User: The target is the type II toxin-antitoxin system HicB family antitoxin from Lactobacillaceae.

Target sequence: MKQDIVTYPVILTEYNDELGHYYVVTSPNIKGLVTDGETITEALFNVKDAIATMLIGIKYPKVQDPRKWRLEKDQQTSWVTVNMTK

Starting binder: MSESLAKRFKRLLKAFKRLIEKSSPDDAEAFVRQLLGYFRAFFESAMKKNNDFDEFIRLFEEFLPFVKGLKDVSEDIYKQIEKDYEKFKKKIQ

Here is the predicted structure of the unmutated complex.
Amino acid sequence: MKQDIVTYPVILTEYNDELGHYYVVTSPNIKGLVTDGETITEALFNVKDAIATMLIGIKYPKVQDPRKWRLEKDQQTSWVTVNMTK
Amino acid sequence: MSESLAKRFKRLLKAFKRLIEKSSPDDAEAFVRQLLGYFRAFFESAMKKNNDFDEFIRLFEEFLPFVKGLKDVSEDIYKQIEKDYEKFKKKIQ
Repeated sequence: MKQDIVTYPVILTEYNDELGHYYVVTSPNIKGLVTDGETITEALFNVKDAIATMLIGIKYPKVQDPRKWRLEKDQQTSWVTVNMTK
Repeated sequence: MSESLAKRFKRLLKAFKRLIEKSSPDDAEAFVRQLLGYFRAFFESAMKKNNDFDEFIRLFEEFLPFVKGLKDVSEDIYKQIEKDYEKFKKKIQ
């Protein structure tokens, strides 16, 4: 059986404000992708479902090189692997 | 630790507003469409739990003037937002 596994880079931005301590996940590689979590682990878990939903029925975007992205001081990158196999 | 749907949605709304304000018009429209998808999903969850409708309506009413203030969002997305708003309001009547 052929697996359908994709890996995309994302940006985690850390916030500490009146809504607490949390992370927001975005990606220049996937236009419109946004989710959140109270920890890095939760945020990355949530973004897998968001990516899977956004990619259903479309041509998968070409994977970009996150080393070319300019990050702000409260940002870091991560790679997220999503299993699209059915 | 349990988190209410409304609290999580407030965090997302704040994040989307920040992203939209920093974006090109094309990227801003993509964020607005995604945010509307989150509104629909959270509304469906509130319907299943039969609670928090007034809070979701208040949050959606905060979102409307923000989107109407954006310069280059397509006209059809404004119409989608108004249709969804009226659909959500009918639930509480």

Expert: All structures and binding effects here are predictions from computer models, not measurements.

User: The first step is L12N, in binder helix 1, where Leu12 rests against the target's Thr35 and Asp36. What happens?

Expert: The mutation is predicted to be harmful. Asn12 hydrogen-bonds to Asp36 and touches Val34 and Thr35, but the binder's Phe16 and Leu19 both lose the target's Val34. New polar contacts probably cannot repay the lost hydrophobic packing.

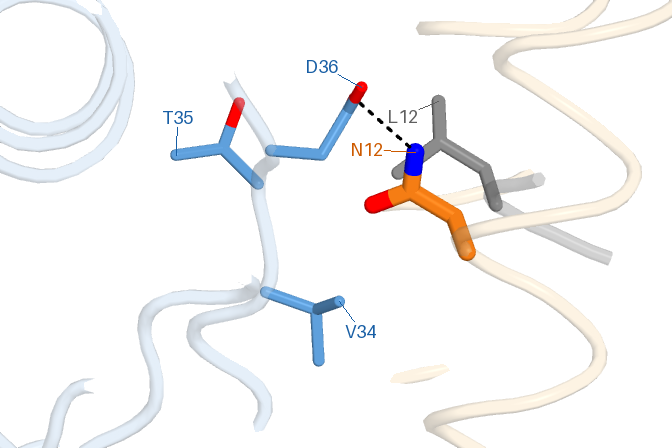
L12N beside target Val34, Thr35 and Asp36, with the old side chain gray, the new one orange and target residues blue. Throughout, dashed lines are the polar contacts of just the one model drawn; the description keeps to bonds found in a majority of the models.

User: What about R8N/R18F/F31N? Arg8 bonds to the target's Thr35 and Asp36, Arg18 to its Tyr15, and Phe31, in helix 2, covers its Gly32 and Val34.

Expert: These are predicted to be very harmful. No reliable bound arrangement emerges. Losing a salt bridge and an aromatic contact together could explain that, but no single mutation can be blamed.

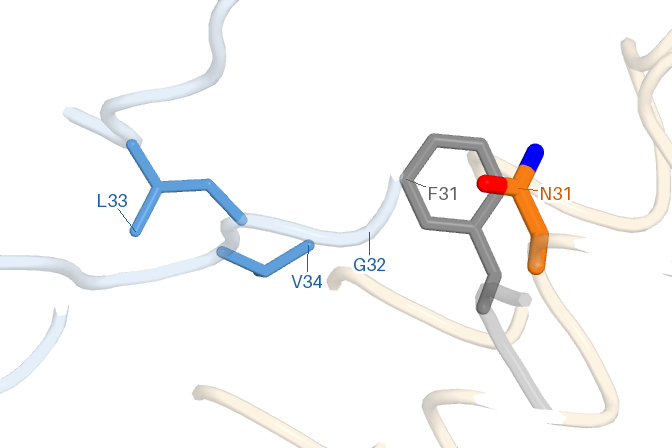
F31N with target Gly32, Leu33 and Val34.

User: And R8H alone? Arg8 has a salt bridge to the target's Asp36 and a hydrogen bond to Thr35.

Expert: Histidine is predicted to be harmful. It hydrogen-bonds to Asp36, but the salt bridge and the Thr35 bond disappear. Shorter and mostly neutral, it probably cannot do both of arginine's jobs.

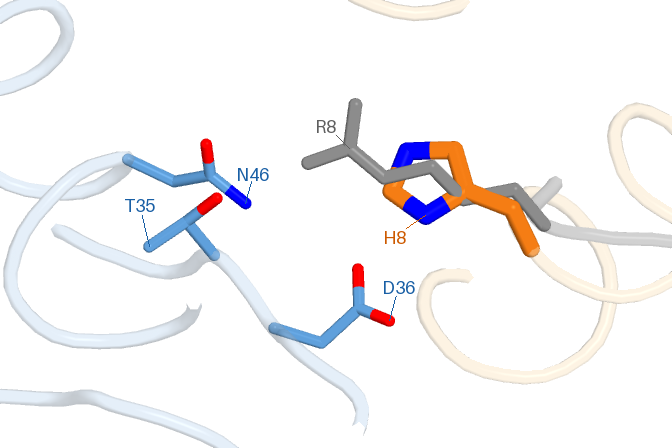
R8H with target Thr35, Asp36 and Asn46.

User: Next is A28G/F31R/D76E. Of these, only Phe31 steadily touches the target, at Gly32 and Val34.

Expert: The prediction is that this is very harmful, leaving the binder's placement uncertain. Arginine may suit that nonpolar patch poorly, and glycine may weaken helix 2, though their effects are not separated.

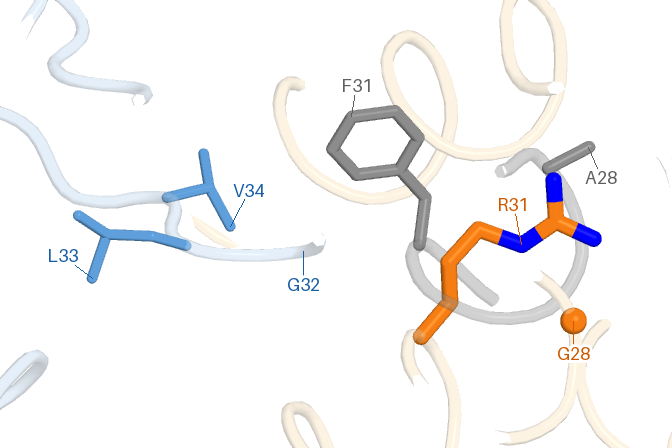
F31R and A28G with target Gly32, Leu33 and Val34.

User: How does K14L fare? Lys14, in helix 1, forms salt bridges with the target's Asp17 and Glu18.

Expert: It is predicted to be helpful and joins the working design. Leu14 lies against the target's Leu19, while the binder's Arg18 loses its hydrogen bond to target Tyr15. Exposed salt bridges often contribute little, so covering a hydrophobic loop residue may be worth more.

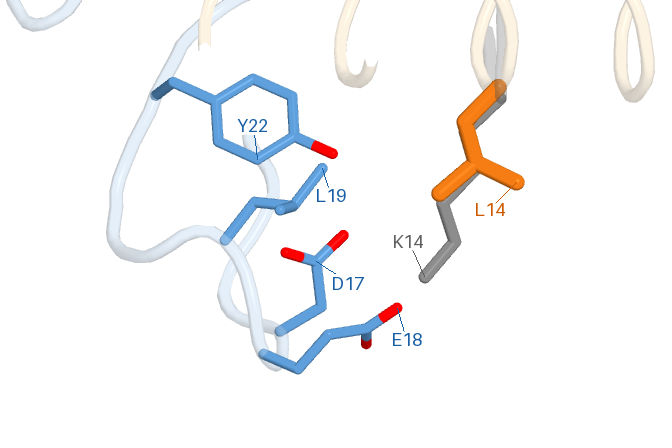
K14L with target Asp17, Glu18, Leu19 and Tyr22.

User: On that design, what about R8D/F16W/K22H? Arg8 holds the target's Thr35 and Asp36, Phe16 meets its Val34, and Lys22 now has no steady partner.

Expert: This combination is predicted to be very harmful. The complex cannot be modelled with confidence. Asp8 would plausibly repel the target's Asp36, and tryptophan may crowd Val34, but neither is tested alone.

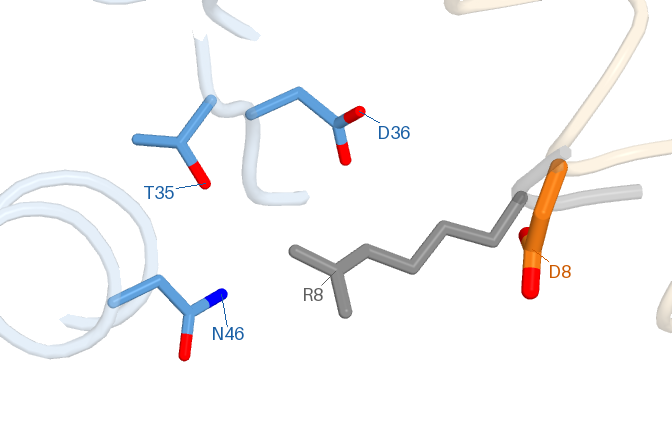
R8D with target Thr35, Asp36 and Asn46.

User: What if the ring touching target Val34 is trimmed away, with F16A?

Expert: That is predicted to be harmful. Ala16 makes no lasting target contact. The binder's Leu12 picks up Val34, but apparently cannot replace the ring's hydrophobic bulk.

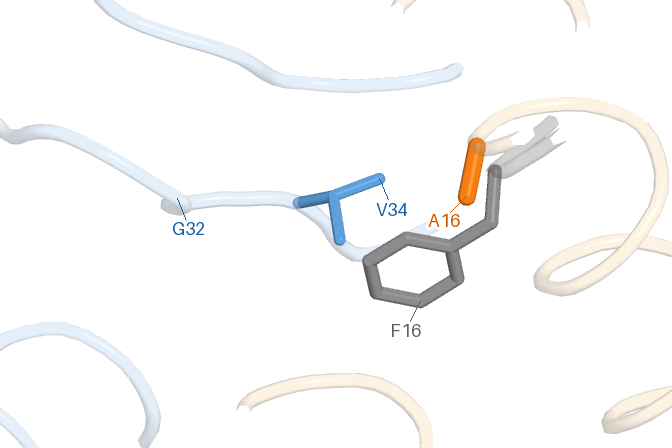
F16A with target Gly32 and Val34.

User: K49N changes a helix 2 residue with no steady target contact. Does it matter?

Expert: It is predicted to be harmful. Asn49 is also clear of the target, so contacts offer no explanation. Asparagine's weaker preference for helices is one possibility.

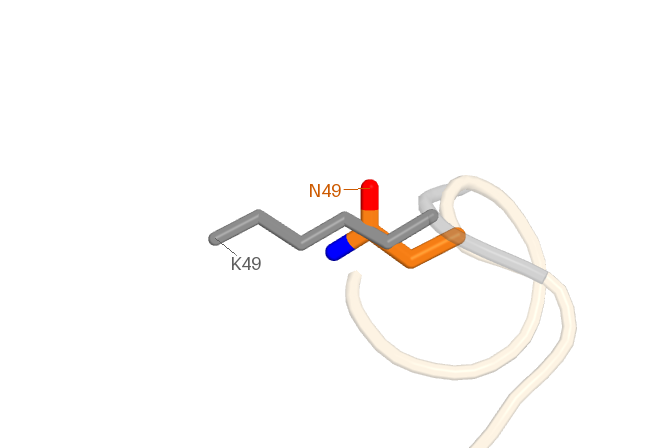
K49N, with no target residue close enough to draw.

User: Now K7L/Q34T/E55G. Lys7 touches the target's Leu19 and bonds to its backbone, Gln34 lies against its Gly32 and Met54, and Glu55, in helix 3, has no partner.

Expert: Together they are predicted to be helpful, and all three enter the working design. Leu7 keeps the contact with target Leu19, whose backbone now bonds to the binder's Arg11, although Arg11 gives up its salt bridge to Asp36. Thr34 hydrogen-bonds to the backbone of target Gly32, and Gly55 stays off the interface. The nonpolar pairing and backbone bonds may account for the gain, but the credit belongs to the set.

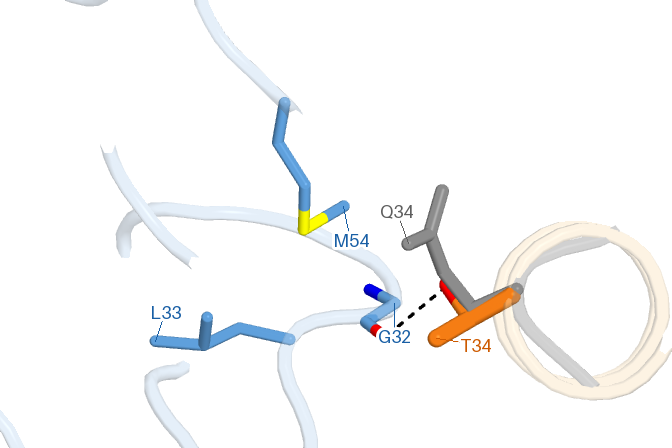
Q34T with target Gly32, Leu33 and Met54.

User: What does A28G/F60L/P65K do? These sit in helices 2 and 3, none in steady contact with the target.

Expert: They are predicted to be very harmful. The new residues make no target contact either, yet the binder's Phe16 and Leu19 come away from target Val34. A change within the helical bundle may be displacing the binding face.

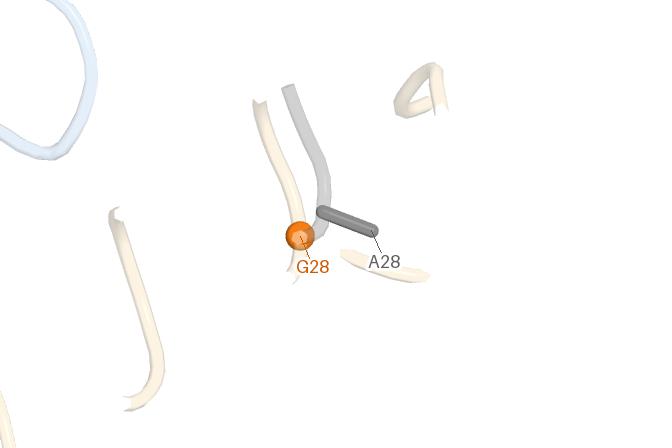
A28G, with no target residue within drawing range.

User: And Y78L, in helix 4, where the tyrosine has no regular contact with the target?

Expert: The swap is predicted to be harmful. The interface contacts are unchanged and do not explain it. Tyrosine might support the binder's own fold.

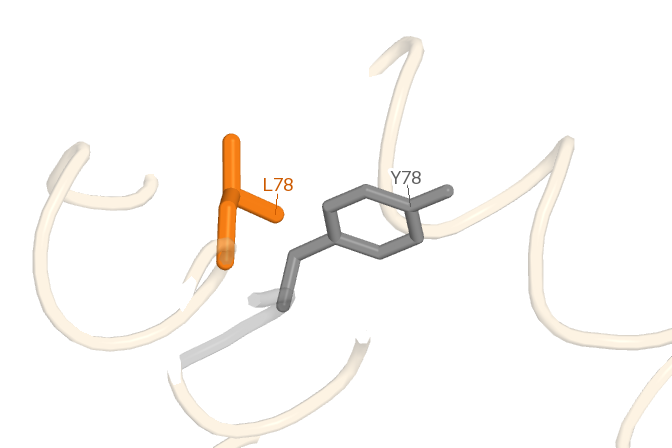
Y78L, with no target residue near enough to show.

User: What about R8L, replacing the arginine that bonds to target Thr35 and Asp36?

Expert: Leucine is predicted to be harmful here. It only grazes Asp36, and the binder's Leu7 and Arg11 lose contacts with target Leu19. As with histidine, the missing charge and reach are the likely cause.

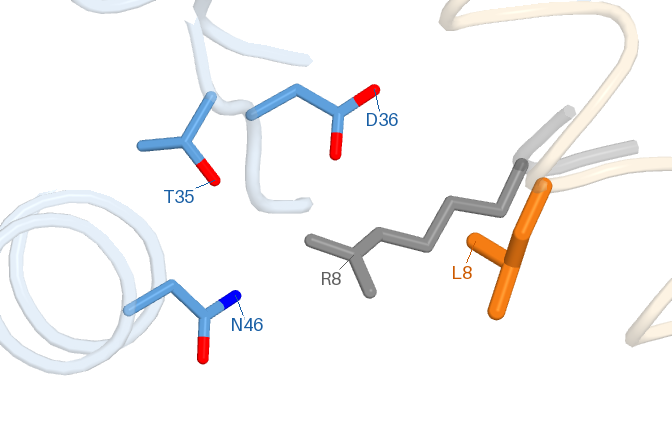
R8L with target Thr35, Asp36 and Asn46.

User: Next comes L14A/S24D/Y78L. Leu14 now lightly brushes the target's Asp17, Leu19 and Tyr22, while Ser24, in a loop, and Tyr78 have no steady contact.

Expert: The trio is predicted to be very harmful. Ala14 just reaches target Leu19, and the other two stay off the interface. The binder's Phe16 and Leu19 lose Val34, and its Glu3 approaches the like-charged Asp36 and Glu42 of the target. Y78L was unfavorable alone, so the blame cannot simply fall on alanine.

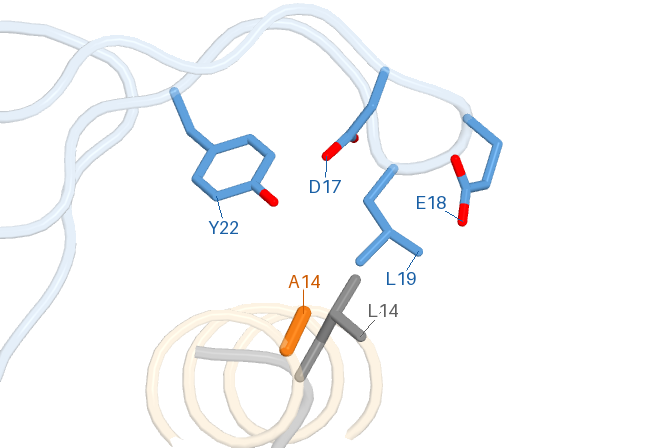
L14A with target Asp17, Glu18, Leu19 and Tyr22.

User: How about R11W/L14K/L19H, all in helix 1? Arg11 engages the target's Leu19, Tyr22 and Glu38, Leu14 skims the same Leu19, and the binder's Leu19 rests on target Thr26 and Val34.

Expert: This step is predicted to be very harmful. The binder shifts, none of the new residues holds a contact, and its Leu12, Phe16 and Arg18 lose partners too. Undoing K14L while removing a charged anchor and a hydrophobic one probably leaves too little to position the helix.

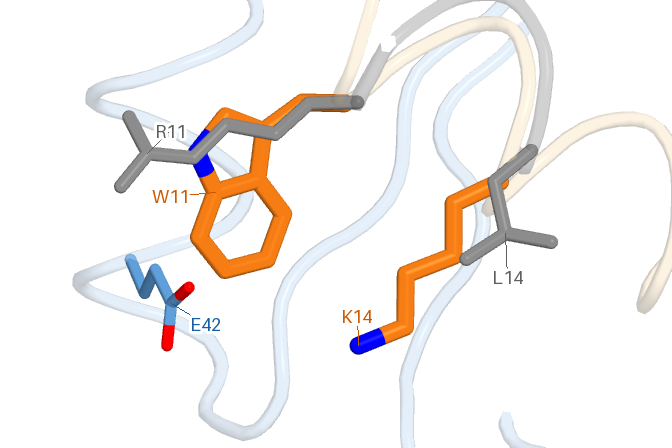
R11W and L14K near target Glu42, with the earlier binder superimposed on the new placement.

User: F42A removes a helix 2 ring that has no steady target contact. What follows?

Expert: It is predicted to be harmless, with no clear gain, so the working design keeps Phe42. Ala42 makes no target contact either, and the ring seems dispensable to the modelled interface.

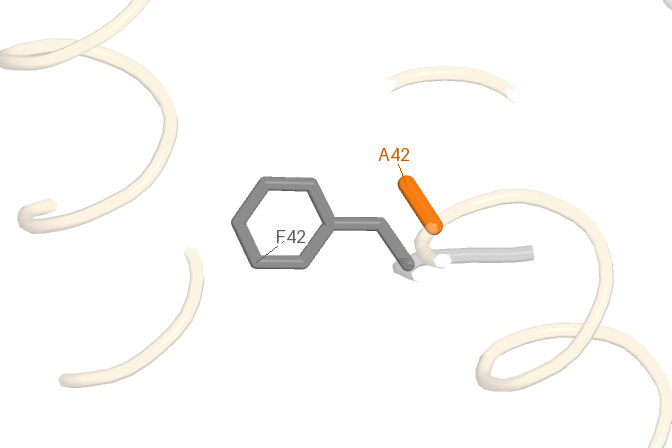
F42A, with no target residue close enough to appear.

User: What of R8K/R18D/F31Y? Arg8 bonds to the target's Thr35 and Asp36, Arg18 touches its Tyr15 and pairs with Asp17, and Phe31 covers its Gly32 and Val34.

Expert: The set is predicted to be harmful. Tyr31 preserves the ring's contacts, but Lys8 makes only a glancing contact with Asp36, and Asp18 has no partner. The lost arginine interactions are the likelier cause, though neither is isolated.

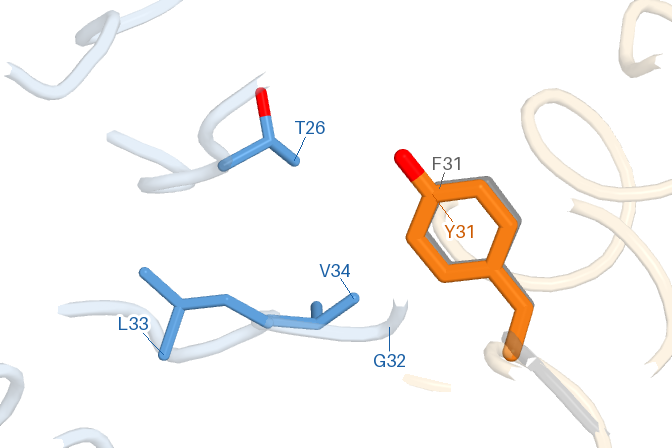
F31Y with target Thr26, Gly32, Leu33 and Val34.

User: And D27E/F31Y/R58E? Asp27, in helix 2, pairs with the target's Lys31, Phe31 sits on its Gly32 and Val34, and Arg58, in helix 3, has no target partner.

Expert: These are predicted to be harmless, leaving the working design as it is. Tyr31 retains both contacts, while neither glutamate engages the target. This suggests that either ring fits and that the salt bridge to Lys31 is not essential.

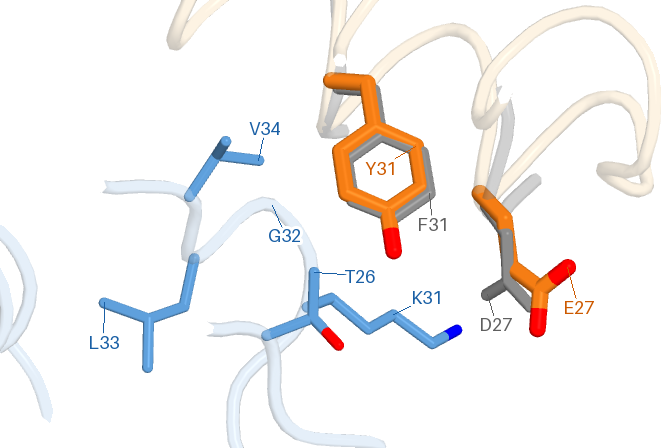
F31Y and D27E with target Thr26, Lys31, Gly32, Leu33 and Val34.

User: Which design comes out best, and what does this target want from a binder?

Expert: The best carries K7L/K14L/Q34T/E55G and is predicted to be far better than the start, with a confidently modelled interface.

Final binder: MSESLALRFKRLLLAFKRLIEKSSPDDAEAFVRTLLGYFRAFFESAMKKNNDFDGFIRLFEEFLPFVKGLKDVSEDIYKQIEKDYEKFKKKIQ

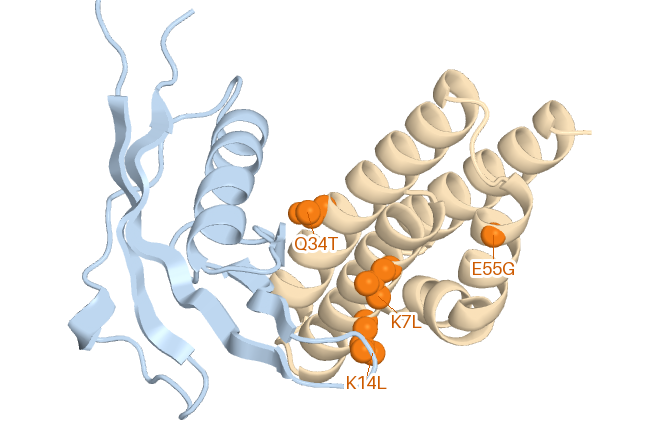
The final complex, with the target pale blue, the binder pale orange and side chains that differ from the start as orange spheres.

The predictions favor hydrophobic cover around the target's Val34, supplied by the binder's Phe16, Leu19, Tyr38 and an aromatic ring at 31, with Leu12 alongside on Thr35 and Asp36. They favor arginine at binder position 8, reaching both Thr35 and Asp36. The binder's Arg11 and Arg18 pair with target Glu38 and Asp17, though they were changed only in groups.

Near the target's Leu19, leucine is favored over lysine at binder position 14. Leu7 beside it, and Thr34 bonded to the target's Gly32 backbone, have support only as part of a set.

The predictions argue against replacing Arg8, making Leu12 polar, shrinking Phe16, or assuming that binder residues away from the interface, such as Lys49 and Tyr78, are free to change.